Tuning a minibinder against a Leptolyngbya boryana protein

The starting design is an 81-residue minibinder that lays two helices against its target, the uncharacterized 14.6 kDa protein in the sodA1 3' region of Leptolyngbya boryana. Every structure and outcome here is a prediction, with no experimental measurement behind it.

Target: MQTLAQMDILVVDDDPDTRDLLRFMLEDEGAIVTVAPNAKEALSLLERELPKLLVSDVAMPEMDGFELIGRVRELPKGETLPAIALTAYAREEDRQAALRSGFNDYLTKPVDPLELIRLVQQYCLAFPPDA

Starting binder: STVRITVRFEGDDPEQLRQAVEWILRIARRLGLDVEVRVEGDTVTIEVRGLSPRQAKAFAAYVRIIARYLGLEVRVEVETD

The predicted pose of the binder on its target:
Amino acid sequence: MQTLAQMDILVVDDDPDTRDLLRFMLEDEGAIVTVAPNAKEALSLLERELPKLLVSDVAMPEMDGFELIGRVRELPKGETLPAIALTAYAREEDRQAALRSGFNDYLTKPVDPLELIRLVQQYCLAFPPDA
Amino acid sequence: STVRITVRFEGDDPEQLRQAVEWILRIARRLGLDVEVRVEGDTVTIEVRGLSPRQAKAFAAYVRIIARYLGLEVRVEVETD
């Protein structure tokens, strides 16, 4: 069953294994996945076309995920883009920091692929259907 | 055809080894894969069977992620059946 059929998702993470894993899991559910290895490339892609959902690592060299989401929220229509942070820390302080920076939700690393799918589905189902 | 992956974790913290096994088993069960686990001292061997080549690539990536996060040494061997 392809619960994410035709959903455009951008995954940003500097770890190639994480990009491979997340792309496979999301594509296996029918999503159209674009990957970016850093925030600069991600921002370039986002400036051209917004996906339906952004999944971004927080801890990235040079430009981190907090700076990335801040820039995304300044883009046309970027204010409402659903965005999930990937963070190393599960404390309430870390959750609040991600939400204050502009993310809608978060997942702790190492990412549980089953929780990723569930959370992504949650945000996709919240998206108003055009039909 | 199917692929078999043999994963060997090595480390001196039993809790980290147990956690690695738990995370690997969660994914293997979701994918309907056959799994066999063997524990020998500081080494845990997990054999996973029934993977497609695409599943094997993703599974190997997940194993490497888990090992890095938990600070475990890992060897991954991939064999076509």

On binder helix 1, W23 rests on target P110 and I27 on target P113 and L114, while R26 and R30 form salt bridges with target D112 and E29. Helix 2 runs from target F24, past target L21, to the target's acidic D15 and D17.

Below, residues belong to the binder unless marked as the target's. Each round mutates the baseline, the best design so far.

Problem: Y69 on helix 2 leans on target K109 and P110. Would Y69->E outcompete the baseline?

Solution: Plausibly not; they are predicted to be evenly matched, so Y69 stays. Glutamate keeps the contact with target P110 but loses target K109, suggesting that the ring is dispensable.

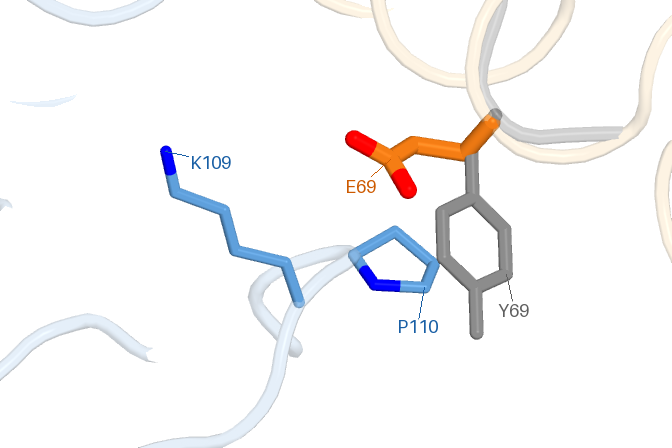
Y69->E beside target K109 and P110, with the old side chain gray, the new one orange and target residues blue. Each close-up shows one of several predicted models, with close polar atoms joined by dashes; a bond that most other predictions lack is treated as absent in the text.

Problem: Neither L31 on helix 1 nor F59 on helix 2 touches the target consistently. If we introduce L31->Y and F59->I, does binding go down?

Solution: No, predicted binding goes up, and both enter the baseline. Y31 reaches target F24, M25 and D28, while I59 stays off the interface. Added coverage or altered packing within the binder could be responsible.

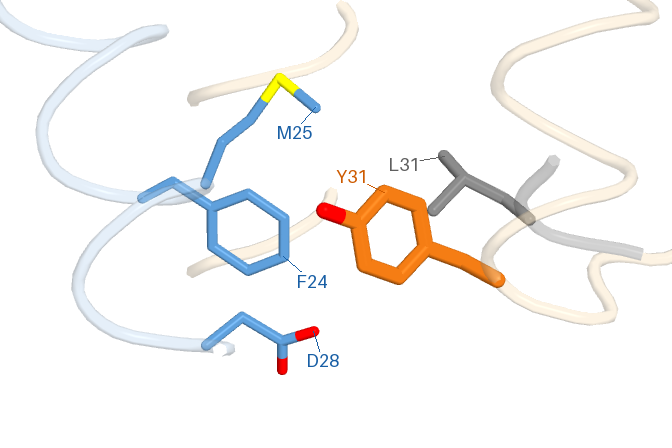
L31->Y beside target F24, M25 and D28.

Problem: Q19 on helix 1 has no stable target contact, and Y31 covers target F24, M25 and D28. In which direction do Q19->Y and Y31->L push binding?

Solution: Nowhere; predicted binding stays put, as does the baseline. Y19 finds no partner, and L31 retains only target F24. Losing Y31 at no apparent cost hints that I59 contributed to the earlier gain.

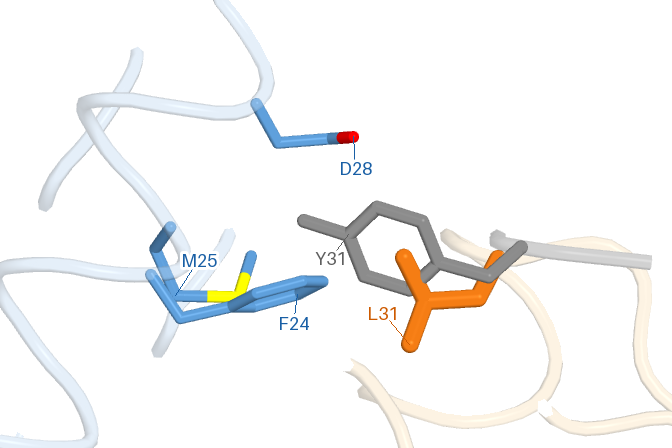
Y31->L beside target F24, M25 and D28.

Problem: W23 now lies against target D112, and Y31 still covers target F24, M25 and D28. Is a variant with W23->F and Y31->L worse at binding than the baseline?

Solution: No, it is predicted to be slightly better and becomes the baseline. F23 and I66 settle on target P110, and L31 touches target F24. Aromatic rings pack well on proline, which may help, though neither mutation is tested alone.

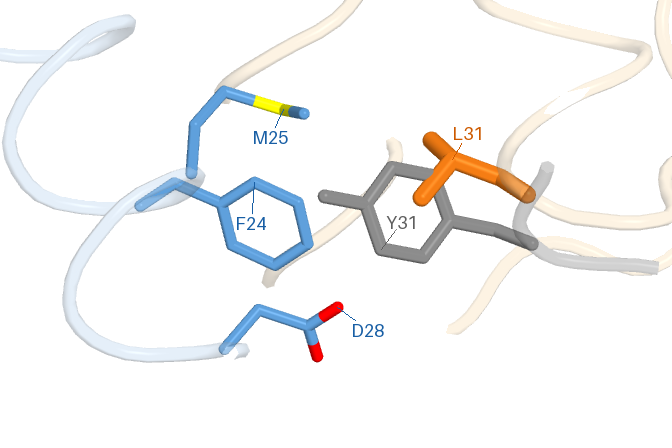
Y31->L, with target F24, M25 and D28 drawn.

Problem: F23 sits on target P110, while its neighbor I24 is off the interface. If we introduce F23->W and I24->M, should we expect improvement?

Solution: No, expect no meaningful change; the baseline stands. W23 touches target P110 and D112, and M24 makes no lasting contact. R30 gains a salt bridge to target D28 but leaves target L114, so the shifts may offset each other.

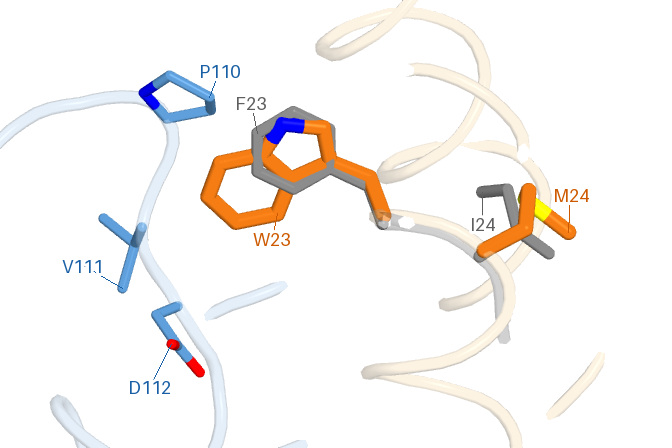
F23->W and I24->M near target P110, V111 and D112.

Problem: F23 rests on target P110, and V63 on helix 2 has no target partner. Would F23->W with V63->I outcompete the baseline?

Solution: Plausibly not; the predictions are about level, and neither is kept. W23 takes over the contact with target P110, and I63 adds none. Either ring seems to suit that proline.

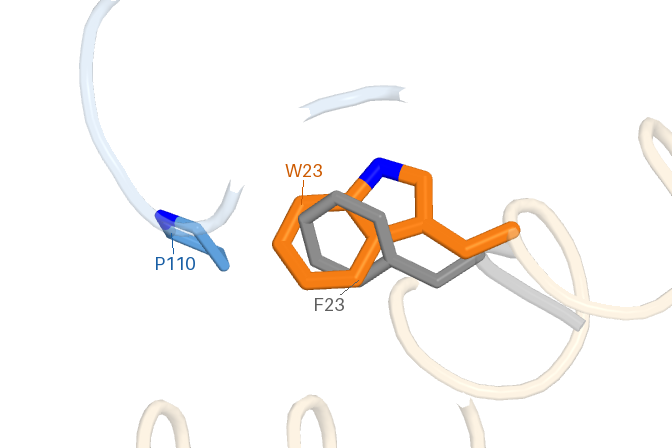
F23->W beside target P110.

Problem: A61 touches target D17, Y62 lies on target L21 and P113, and A60 and strand residue V78 are off the interface. If we introduce A60->R, A61->S, Y62->W and V78->I, does binding go down?

Solution: Yes, predicted binding drops sharply, so all are discarded. S61 meets target D17 and L21, W62 keeps tyrosine's partners, and R60 and I78 find none. F23 leaves target P110 and Q55 leaves target F24, suggesting a shifted fit, but no single mutation can be blamed.

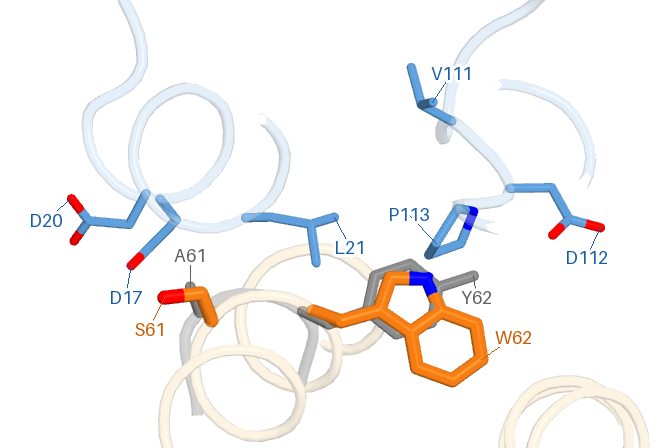
Y62->W and A61->S near target D17, L21 and P113.

Problem: F23 meets target P110, and R26 pairs with target D112. In which direction do F23->W and R26->K push binding?

Solution: Nowhere; predicted binding holds steady, and the baseline is unchanged. W23 stays on target P110, while K26 preserves the salt bridge and touches target L114. Positive charge probably matters more here than which side chain supplies it.

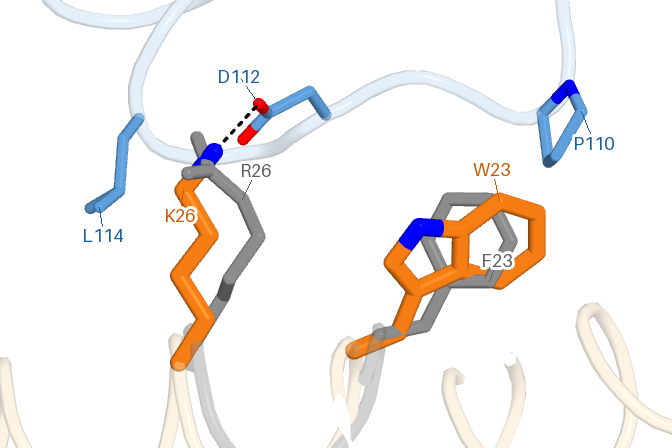
R26->K and F23->W beside target P110, D112 and L114.

Problem: F23 contacts target P110, and Y62 contacts target L21 and P113. Is a variant with F23->W and Y62->W worse at binding than the baseline?

Solution: No, it is predicted to be slightly better, and both carry forward. W23 holds target P110, while W62 spans target L21 and the stretch from target P110 to P113, a reach it lacks in the earlier four-mutation variant. Since F23->W appears in several neutral variants, the broader ring at 62 is the likelier contributor.

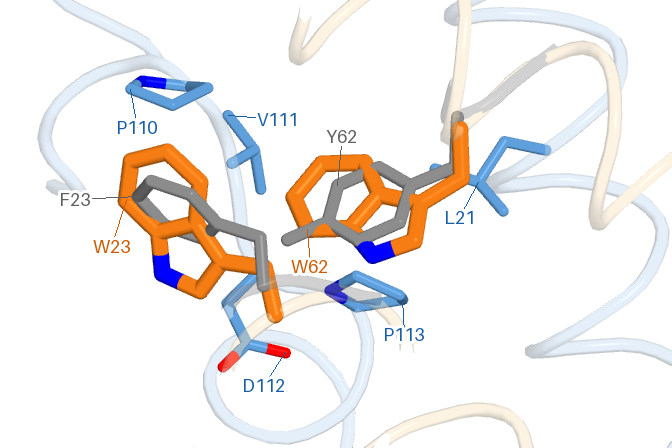
Y62->W and F23->W beside target L21 and P110 through P113.

Problem: T80, on strand 4, lies away from the target. If we introduce T80->E, should we expect improvement?

Solution: No, expect a decline; T80 stays. E80 makes no target contact either, yet R30 loses its salt bridge to target E29, and helix 1 sheds some packing. Extra negative charge may be unwelcome opposite an acidic target, though no direct contact explains the result.

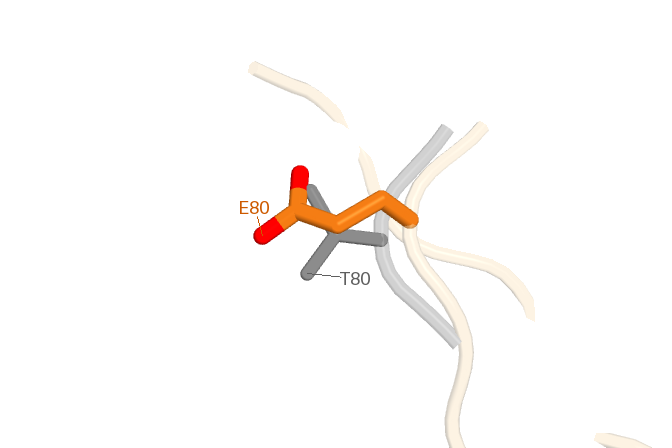
T80->E, with the old binder laid onto the new pose and no target residue close enough to draw.

Problem: I24 is off the interface, and W62 spans target L21 and P110 through P113. Would I24->F with W62->Y outcompete the baseline?

Solution: Plausibly not; they are modelled as evenly matched, so the baseline remains. The binder's new F24 finds no target partner, and Y62 covers only target L21 and P113. Tryptophan's advantage may be small, or I24->F may compensate indirectly.

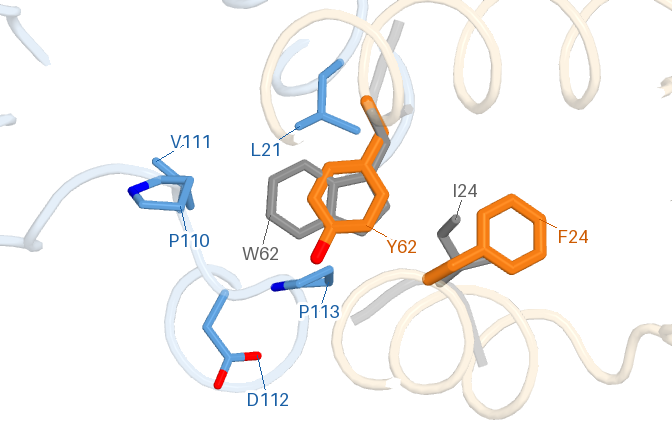
W62->Y and I24->F, with target L21 and P110 through P113.

Problem: Q19 lacks a target partner, while W62 bridges target L21 and P110 through P113. If we introduce Q19->A and W62->Y, does binding go down?

Solution: Yes, predicted binding drops, and neither is kept. A19 adds no contact. Y62 touches target L21 and P113 and hydrogen-bonds to the backbone of target V111. Reduced packing may contribute, but tyrosine was tolerated in the previous round, so A19 may share the cost.

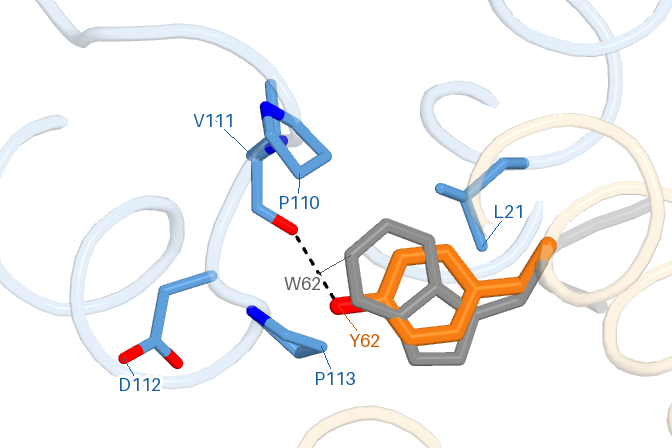
W62->Y beside target L21 and P110 through P113.

Problem: L31 touches target F24, A61 touches target D17, and W62 covers target L21 and P110 through P113. In which direction do L31->F, A61->H and W62->D push binding?

Solution: Steeply downward in the prediction, leaving the baseline in place. No reliable bound arrangement emerges, so contacts cannot be read. Aspartate plausibly suits the hydrophobic patch poorly, and the other, bulkier replacements could crowd the interface.

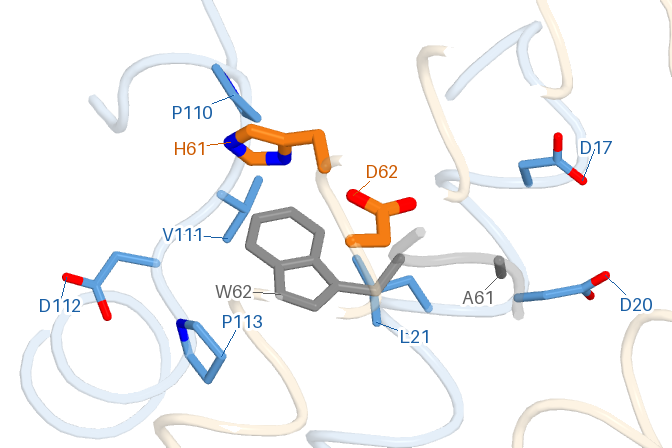
W62->D and A61->H, with target D17, D20, L21 and P110 through P113.

Problem: E22 on helix 1 and T80 have no consistent target contacts, and W62 lies across target L21 and P110 through P113. Is a variant with E22->A, W62->Y and T80->E worse at binding than the baseline?

Solution: Yes, it is predicted to be worse and is set aside. A22 and E80 remain off the interface, while Y62 again trades packing for a hydrogen bond to the backbone of target V111. T80->E was unfavorable alone, making it a reasonable suspect.

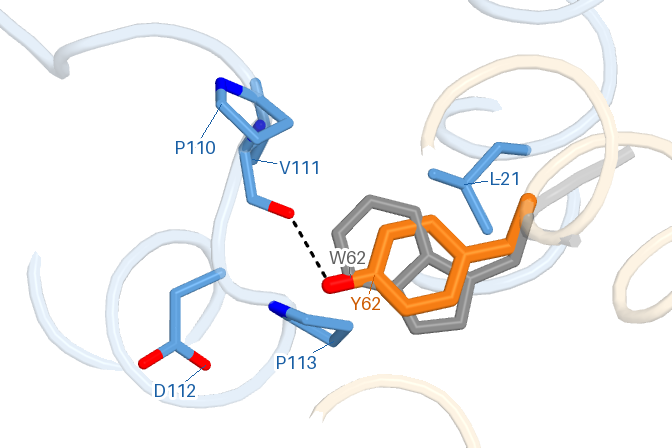
W62->Y, with target L21 and P110 through P113 drawn.

The best design comes from the round pairing F23->W with Y62->W: STVRITVRFEGDDPEQLRQAVEWILRIARRLGLDVEVRVEGDTVTIEVRGLSPRQAKAIAAWVRIIARYLGLEVRVEVETD

It differs from the start only by F59->I and Y62->W, yet is predicted to bind far better, with a confidently modelled interface.

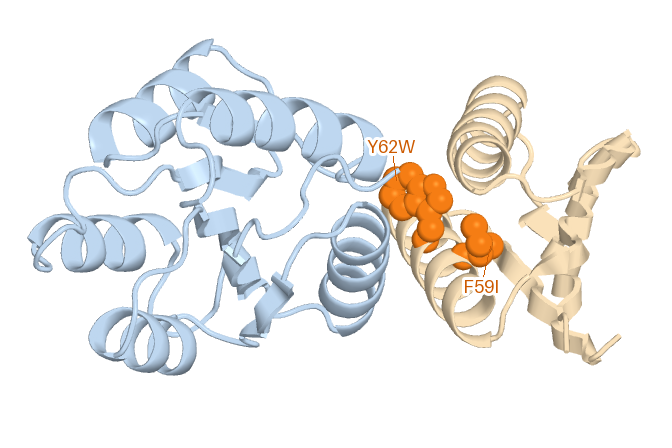
The final complex, with the target pale blue, the binder pale orange and side chains that differ from the start as orange spheres.

For this target, the predictions favor a hydrophobic center edged with positive charge. Position 62 wants an aromatic ring over target L21 and P113, with tryptophan perhaps slightly ahead of tyrosine, and position 23 accepts tryptophan or phenylalanine against target P110. I27 packs against target M25, P113 and L114, while L31 and A58 help cover target F24. Isoleucine at 59 seems worth keeping, although it makes no direct contact.

Around the rim, the favored design pairs R26 with target D112, where lysine also appears to serve, R30 with target E29, R54 with target E27, and R64 and R68 with the target's D15 and D17 patch. The predictions argue against glutamate at 80 and, less certainly because they came with other mutations, against aspartate at 62 or replacing the small alanine at 61.